Researcher: How does an antibody grip a surface where exposed methionines and aromatic rings lie among acidic and basic side chains? The target is a response regulatory domain-containing protein from unclassified Acidobacteriota.

Target sequence: MLVVGSAASFSPAFEELGRYGYRFEEVADTQAARTYLLRHPADAVLLCLPTARAEAQGAFAWLRDVKEELPVVVISGEADMQPYLAAMECGAFDYFTSLTPVAEMERVLANAVRWRRQKVA

Starting Fv: VH: EVQLVESGGGLVQPGGSLRLSCAASGFTLSSYTIHWVRQAPGKGLEWVASILVYVDYPSYADSVKGRFTISADTSKNTAYLQMNSLRAEDTAVYYCARDEYQVTSTSFLGRNEGFGYWGQGTLVTVSS VL: DIQMTQSPSSLSASVGDRVTITCRASQSVNYRLAWYQQKPGKAPKLLIYSAFDLQSGVPSRFSGSRSGTDFTLTISSLQPEDFATYYCQQLRFGPFTFGQGTKVEIK

Modelled complex:
């Protein structure tokens, strides 16, 4: 999993998700994410919403540009309807917050991995 | 036991109004999203409206926007569909259904999983 | 709005046959797809959610799969109780549209 942006509020959750076998590589921003993805495959991206409005607009612009085959899960330290709606309209695969139960986070990540691999039954 | 019971259907003239009720039992309405789905006689299913009850957030199909209003009264554990300016093409059996995604104060954003429980349906006939 | 196109509109099959029903989305709905069974005079019954996951109490002969924006419901060995109409539904973006339905008749 590639984590884009500041995810400090998710550190306890990421530690618990490591026990499910998930690994997280962090990059500072969407430009670093573009560079990382040129050389490294990822099963999914966790895009941290910036609190500053200008940075949030850049994150949404990046989200619109990402190929649909790469699932982008948007994550936020706050549970607000408007950022959720904006992220989903820009093509986010899914969304969770730092308050989301870890079992639900794991279900979201498992769905993203399954989708990325696109296996036929 | 989870149950949904629709009521309030009937015969109404074009341009008229009707309010459907969806009485829920066996679960707390504010823990789920409630949907209305209709089926015209001999036709397929059509999603009409939904409400994320916890935050009172409604959504509508384009065919009913501005004419229908979905609401919930958590004190009565009941959802409603207010239908105004009814047309002949609104003639259908109306079902209410529960989205299986469980909503909490920490997990109320924004997934829909599938409609696991349905009411029996109530018939609305719009005819001159 | 996302259009969901089912094929075929109807089919006839014998008990024991493998049956497939396809649902094509007009744009990506990711895993946010459900399948329903409806018998005459009854409300729909959820079979598959999240494109792939079997609802509790549904027989294991039912399965869901995907190739791109094409989703498939498979009945591995058709039973007499499987006579019904089947609907897909996308649940990614409102309005949460259904396919037009596929009627399965047992010969």
């Amino acid at each position: 999993m590639l984590v884009v942006g500041s995810a400090a509020s998710f550190s306890p959750a990421f530690e618990e998700l490591g026990r499910y076998g998930y690994r997280f590589e962090e990059v500072a921003d969407t430009q670093a994410a573009r560079t990382y993805l040129l050389r490294h495959p990822a099963d999914a991206v966790l895009l941290c919403l910036p609190t500053a409005r200008a940075e949030a607009q850049g994150a949404f612009a990046w989200l619109r540009d990402v190929k649909e085959e790469l699932p982008v899960v948007v994550i936020s330290g706050e549970a607000d309807m408007q950022p959720y709606l904006a992220a989903m309209e820009c093509g986010a695969f899914d969304y969770f917050t730092s308050l989301t139960p870890v079992a639900e986070m794991e279900r979201v990540l498992a769905n993203a991995v399954r989708w990325r691999r696109q296996k036929v039954a | 036991e989870v149950q949904l019971v629709e009521s309030g259907g009937g015969l109404v003239q074009p341009g008229g109004s009707l309010r459907l009720s969806c009485a829920a039992s066996g679960f707390t309405l504010s823990s789920y999203t409630i949907h209305w789905v209709r089926q015209a006689p001999g036709k397929g299913l059509e999603w009409v409206a939904s409400i994320l009850v916890y935050v009172d957030y409604p959504s509508y199909a384009d065919s009913v926007k501005g004419r229908f209003t979905i609401s919930a009264d958590t004190s009565k554990n009941t959802a409603y569909l207010q239908m105004n300016s009814l047309r002949a093409e609104d003639t259908a059996v109306y079902y209410c259904a529960r989205d299986e995604y469980q909503v909490t104060s920490t997990s109320f954003l924004g997934r829909n999983e599938g409609f696991g429980y349905w009411g029996q349906g109530t018939l609305v006939t719009v005819s001159s | 709005d996302i259009q969901m196109t089912q094929s075929p509109s109807s089919l006839s099959a014998s008990v024991g046959d493998r049956v497939t029903i396809t649902c094509r989305a007009s744009q990506s709905v990711n895993y946010r797809l459900a399948w329903y069974q409806q018998k005459p005079g009854k409300a729909p019954k959820l079979l598959i959610y999240s494109a792939f996951d079997l609802q509790s109490g549904v027989p294991s002969r039912f399965s869901g799969s995907r190739s791109g924006t094409d989703f498939t419901l498979t009945i591995s060995s058709l039973q007499p109780e499987d006579f019904a109409t089947y609907y897909c539904q996308q649940l990614r973006f409102g309005p949460f549209t259904f396919g037009q339905g596929t009627k399965v008749e047992i010969k």

Modeller: All structures and binding changes here are computed, not measured. Numbering is sequential along each chain. Binder residues carry VH or VL; the rest are the target's.

Researcher: VH Tyr101 and VH Ser107 hydrogen-bond to Glu104, and VL Ser28 to Glu68. Is the candidate with VH p.Tyr101Ser, VH p.Ser107Gly and VL p.Ser28Ala a stronger binder?

Modeller: No, it is predicted to be far weaker, with no reliable placement on the target. Losing hydrogen bonds to both glutamates together may be too costly.

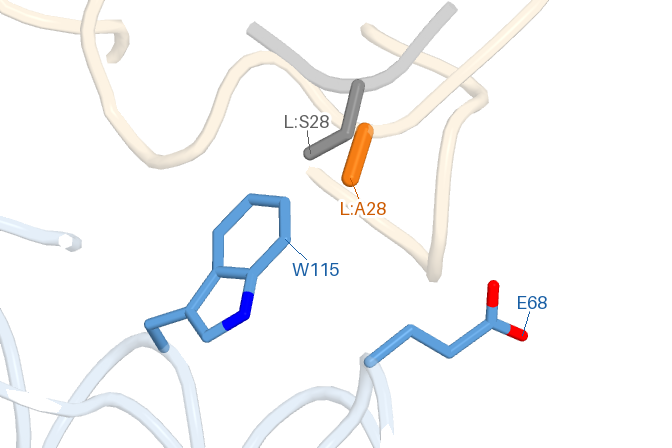
VL p.Ser28Ala near Glu68 and Trp115, with the old side chain gray, the new one orange and target residues blue. These views use one predicted model apiece and draw its polar contacts as dashes; the text counts only contacts that most of the models share.

Researcher: VH Thr106 rests against Leu99, and VL Arg32 forms a salt bridge with Asp94. Keep or cut VH p.Thr106Ala with VL p.Arg32Gly?

Modeller: Cut; predicted binding falls sharply, and the complex is uncertain. The lost charge pair is a plausible cause, though glycine could also loosen the loop.

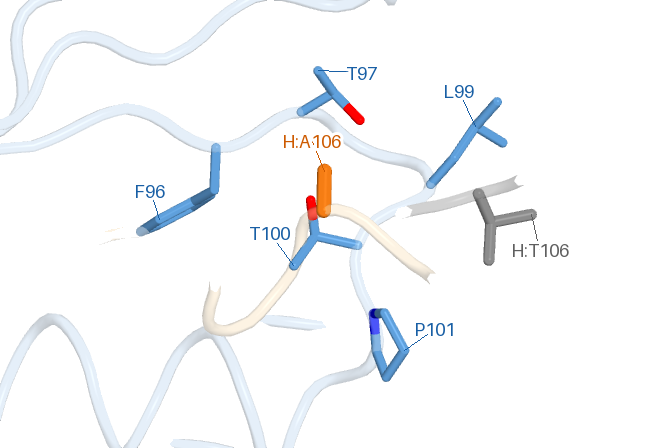
VH p.Thr106Ala, overlaid on the earlier pose, near Leu99, Thr100 and Pro101.

Researcher: VH Val55 grazes Met81, VH Glu113 pairs with Arg107, and VL Asp53 with Arg114. Do VH p.Val55Ile, VH p.Glu113Gln and VL p.Asp53Asn reduce affinity?

Modeller: Yes, greatly, in the prediction, and no dependable pose emerges. Amides cannot balance the arginines' charge, but the replacements' effects are inseparable here.

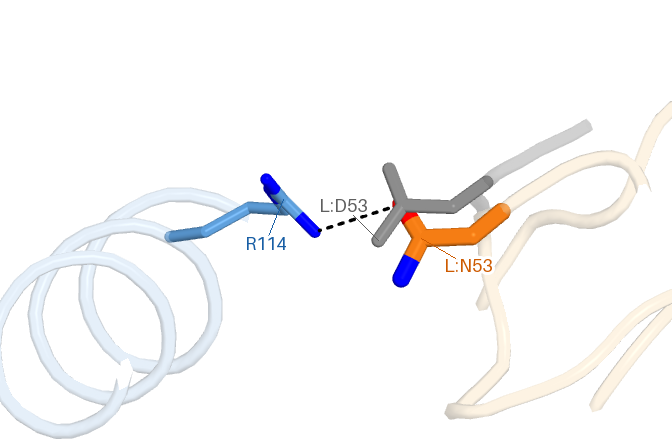
VL p.Asp53Asn beside Arg114.

Researcher: VH Phe108 touches Ala79, VH Leu109 lies against Ala79, Asp80, Met81, Tyr84 and Tyr95, and VL Phe93 meets Met88. Do VH p.Phe108Pro, VH p.Leu109Phe and VL p.Phe93Leu compromise recognition?

Modeller: No, predicted recognition improves, making this the working design. VH Pro108 keeps Ala79, VL Leu93 keeps Met88, and VH Phe109 keeps all but Met81, which VH Leu52 picks up. VL Arg92 gains a hydrogen bond to Met88's backbone. Proline may steady the loop while phenylalanine suits the tyrosines, but neither is isolated.

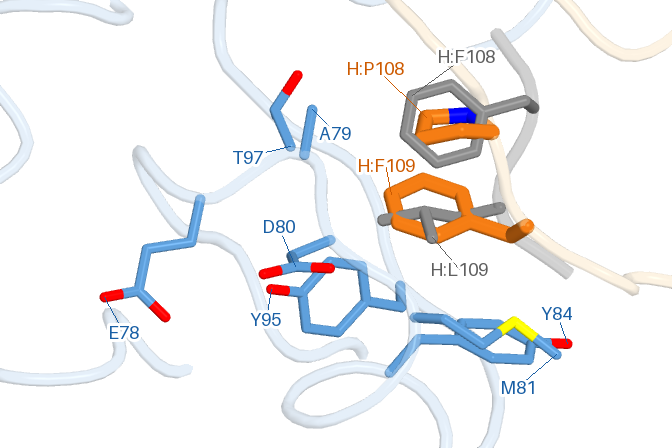
VH p.Leu109Phe and VH p.Phe108Pro near Ala79, Tyr84 and Tyr95.

Researcher: VL Asn30 hydrogen-bonds to the backbone of target Phe93 and touches that residue and Trp115. What is the impact of VL p.Asn30Phe?

Modeller: Positive, by prediction, so it joins the working design. The hydrogen bond goes, but the ring lies against Glu68, Ala92, Phe93 and Trp115. Covering this partly aromatic patch probably outweighs the loss.

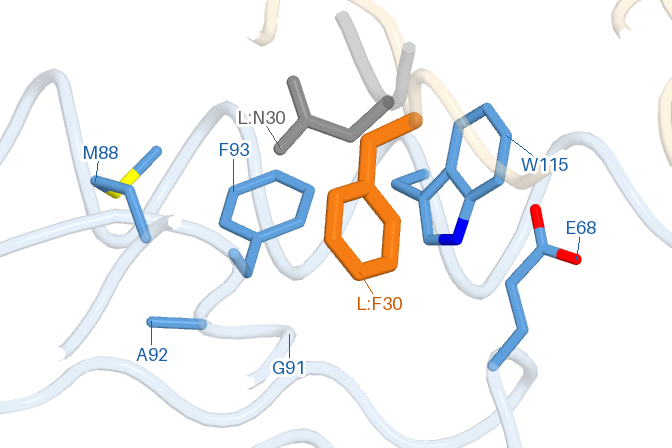
VL p.Asn30Phe among Glu68, Ala92, Phe93 and Trp115.

Researcher: VL Phe30 covers that patch, VH Tyr101 starts out bonded to Glu104, and VL Ser50 brushes Arg114. Do VH p.Tyr101Asn, VL p.Phe30Tyr and VL p.Ser50Arg make a stronger binder?

Modeller: No, predicted binding is similar, so the working design stands. VL Tyr30 adds a hydrogen bond to Gly91's backbone, VH Asn101 only skims Arg107, and VL Arg50 approaches the like charges of Arg107 and Arg114. Gains and losses may cancel.

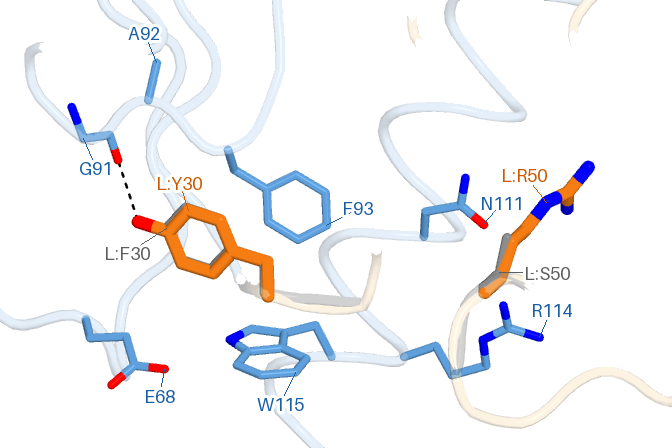
VL p.Phe30Tyr and VL p.Ser50Arg with Gly91, Phe93, Arg114 and Trp115.

Researcher: VH Glu113 forms a salt bridge with Arg107. What is your call on VH p.Glu113Lys?

Modeller: Indifferent; predicted binding is flat, and it is not adopted. The lysine finds no lasting partner. That bridge seems dispensable, so its loss alone hardly explains the earlier drop with glutamine.

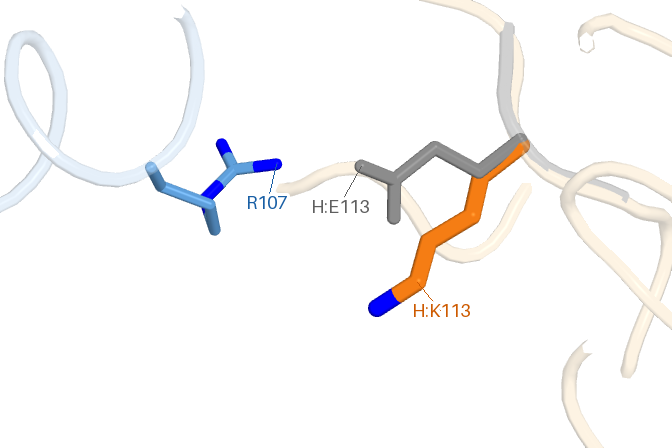
VH p.Glu113Lys near Arg107.

Researcher: VH Arg111 bridges Asp94 and Glu104 and bonds to Tyr95's backbone, VL Phe30 covers the Trp115 patch, and VL Arg32 pairs with Asp94. Do VH p.Arg111Phe, VL p.Phe30Arg and VL p.Arg32Asn reduce affinity?

Modeller: Yes, predicted affinity drops steeply, with no trustworthy pose. Asp94 loses both arginine partners and the aromatic patch loses its ring; either could matter.

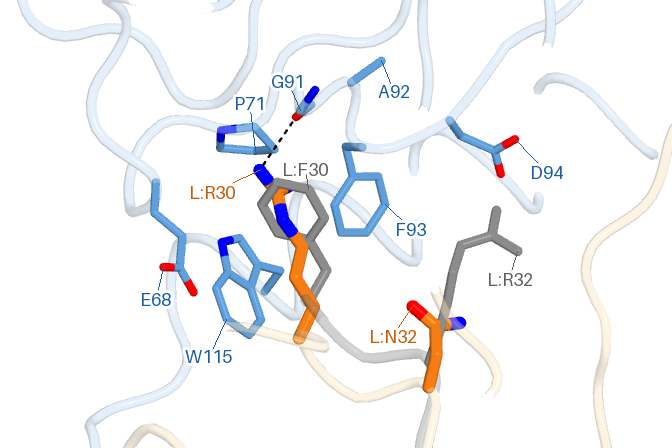
VL p.Phe30Arg and VL p.Arg32Asn near Phe93, Asp94 and Trp115.

Researcher: Does VH p.Arg111Tyr alone, replacing that partner of Asp94 and Glu104, compromise recognition?

Modeller: No, modelled recognition is about the same, and the working design keeps arginine. Tyrosine lies against Arg107 and hydrogen-bonds to it. Relief from repulsion with Arg107 may help offset the lost bridges, while VL Arg32 remains available to Asp94.

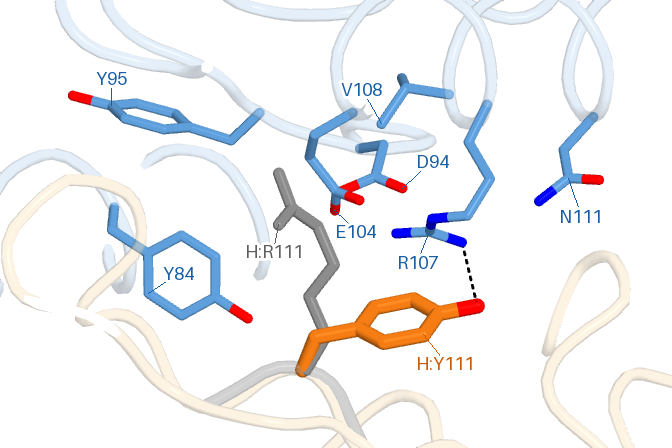
VH p.Arg111Tyr among Asp94, Glu104 and Arg107.

Researcher: VH Tyr57 covers Met81 and Leu85, VL Ser50 brushes Arg114, and VL Leu93 meets Met88 and Glu89. How would you describe VH p.Tyr57Glu, VL p.Ser50Asp and VL p.Leu93Phe together?

Modeller: Their predicted effect is negligible, and none is kept. VH Glu57 loses contact, VL Asp50 just reaches Asn111 and Arg114, and VL Phe93 matches the leucine's contacts. These contacts leave it unclear why losing the tyrosine is tolerated.

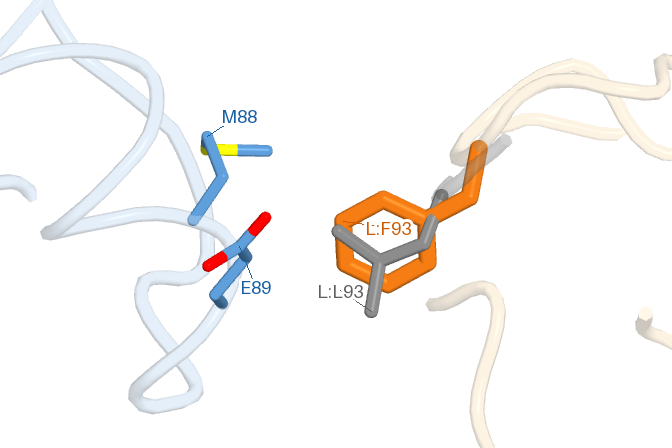
VL p.Leu93Phe beside Met88 and Glu89.

Researcher: VH Leu52 sits against Met81. Is VH p.Leu52Ile a stronger binder?

Modeller: No, it is expected to bind about as well, so leucine stays. Isoleucine makes only glancing contact with Met81, suggesting that a close fit here matters little.

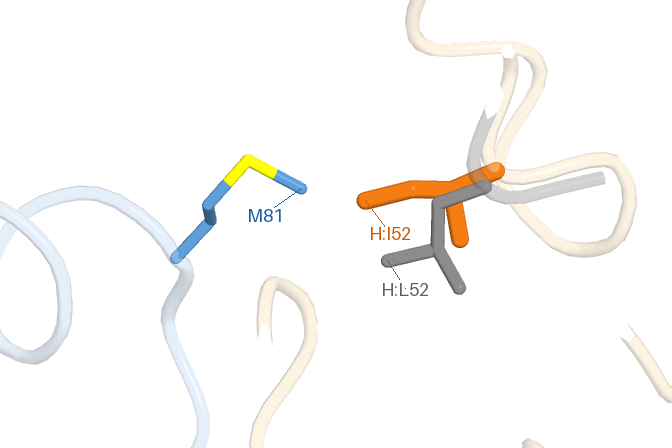
VH p.Leu52Ile beside Met81.

Researcher: VH Ser107 hydrogen-bonds to Glu104, and VL Arg92 to Met88's backbone. Keep or cut VH p.Ser107Asn with VL p.Arg92Trp?

Modeller: Cut; modelled binding is far worse. The asparagine merely grazes Thr100 and Glu104, and the tryptophan settles against Gly91. Both hydrogen bonds disappear, perhaps because the bulkier shapes fit poorly.

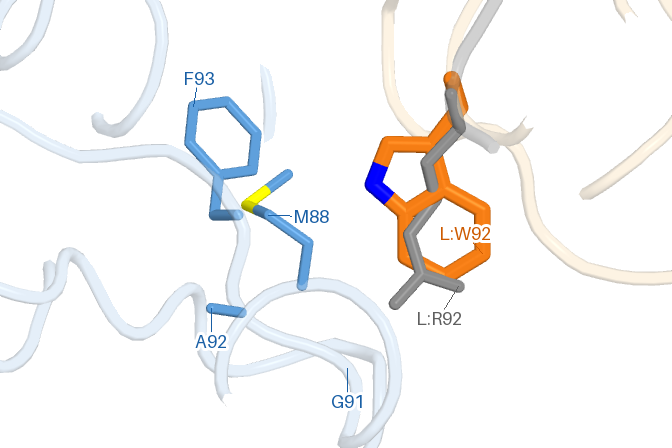
VL p.Arg92Trp near Met88, Gly91 and Ala92.

Researcher: VH Tyr57 covers Met81 and Leu85, VL Arg32 pairs with Asp94, and VL Leu93 meets Met88 and Glu89. Do VH p.Tyr57Leu, VL p.Arg32Tyr and VL p.Leu93Trp reduce affinity?

Modeller: Yes, predicted affinity falls, and they are dropped. VH Leu57 loses contact, while VL Trp93 keeps the same neighbours. VL Tyr32 touches Met88 and hydrogen-bonds to Asp94 and target Phe93's backbone. Neutral hydrogen bonds may substitute poorly for the salt bridge, though the blame could be shared.

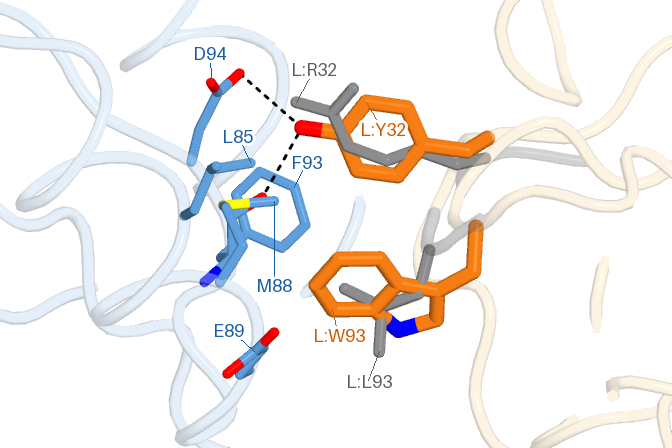
VL p.Arg32Tyr and VL p.Leu93Trp near Met88, Glu89 and Asp94.

Researcher: Neither VH Gln102 nor VL Gly94 makes sustained contact with the target. Do VH p.Gln102Pro and VL p.Gly94Pro compromise recognition?

Modeller: No, computed recognition improves, and both enter the working design. VH Pro102 still has no steady partner, VL Pro94 brushes Leu85, and VL Arg92 now rests against Met88. With so little new contact, stiffening of the CDR3 loops is a plausible explanation.

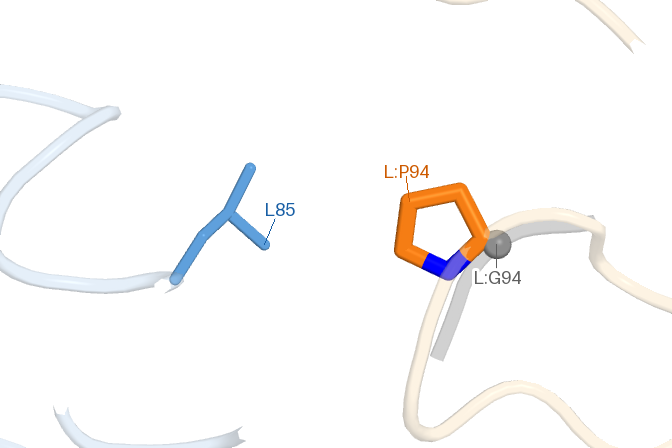
VL p.Gly94Pro near Leu85.

Researcher: VH Pro108 touches Ala79, and VL Phe30 meets Glu68, Ala92, Phe93 and Trp115. What is the impact of the reversions VH p.Pro108Phe and VL p.Phe30Asn?

Modeller: Negative, in the prediction, so neither is kept. VH Phe108 still touches Ala79. VL Asn30 regains its backbone hydrogen bond but gives up Glu68 and Ala92. That fits the ring's earlier benefit, although losing the proline may contribute.

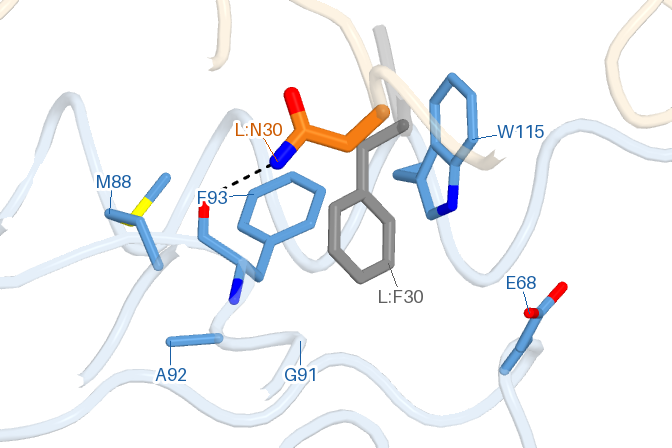
VL p.Phe30Asn among Glu68, Ala92, Phe93 and Trp115.

Researcher: VH Leu52 touches Met81, VH Thr106 touches Pro101, and VL Arg92 bonds to the backbones of Met88 and Ala92. Do VH p.Leu52Ile, VH p.Thr106Glu and VL p.Arg92Tyr make a stronger binder?

Modeller: No, it is predicted to be weaker. All three retain those contacts, which therefore do not explain the decline. The isoleucine is tolerated alone earlier, so suspicion falls on the other replacements, both of which make the binder more negative.

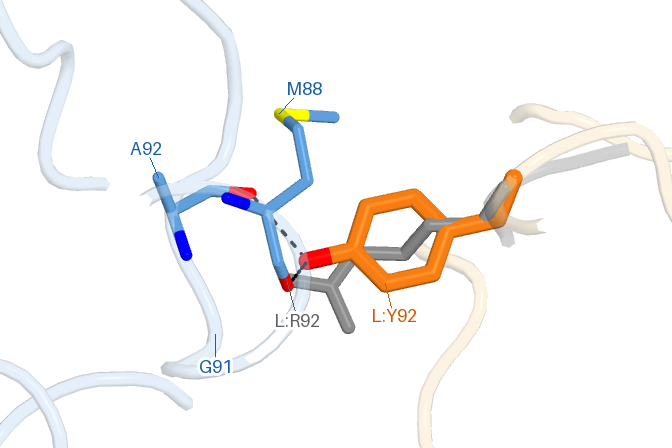
VL p.Arg92Tyr beside Met88, Gly91 and Ala92.

Researcher: Which design comes out best overall?

Modeller: The one with VH p.Gln102Pro, p.Phe108Pro and p.Leu109Phe, plus VL p.Asn30Phe, p.Phe93Leu and p.Gly94Pro. Its predicted binding is far better than the start's, with moderate confidence in the interface.

Final Fv: VH: EVQLVESGGGLVQPGGSLRLSCAASGFTLSSYTIHWVRQAPGKGLEWVASILVYVDYPSYADSVKGRFTISADTSKNTAYLQMNSLRAEDTAVYYCARDEYPVTSTSPFGRNEGFGYWGQGTLVTVSS VL: DIQMTQSPSSLSASVGDRVTITCRASQSVFYRLAWYQQKPGKAPKLLIYSAFDLQSGVPSRFSGSRSGTDFTLTISSLQPEDFATYYCQQLRLPPFTFGQGTKVEIK

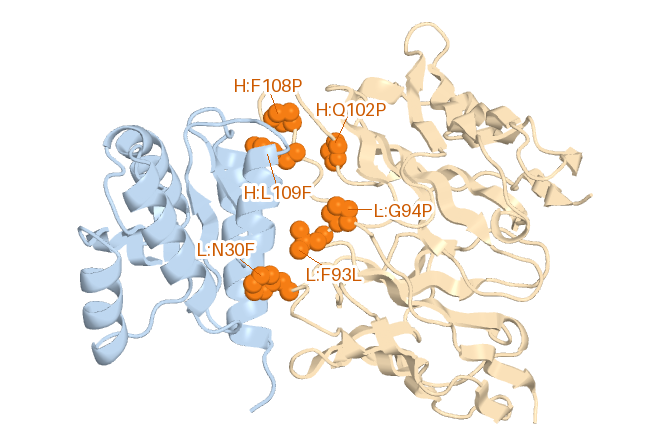
The final complex, target pale blue and binder pale orange, with side chains that differ from the start as orange spheres.

Researcher: What does this target want from a binder?

Modeller: The predictions favor an aromatic ring at VL 30 against target Phe93 and Trp115, the only gain traced to a single replacement. From grouped changes, they favor phenylalanine at VH 109 against Tyr84 and Tyr95, a hydrophobic side chain at VL 93 over Met88, and prolines at VH 102, VH 108 and VL 94.

They also favor keeping VL Arg32 opposite Asp94, VL Arg92 against the backbone around Met88, VH Ser107 beside Glu104 and, more tentatively, VL Asp53 opposite Arg114. Every candidate replacing one of these fares worse, though always alongside other changes. Not every salt bridge is needed, since VH Arg111 and VH Glu113 each tolerate a replacement alone. Avoid stripping several polar contacts at once, or leaving Asp94 without a positive partner.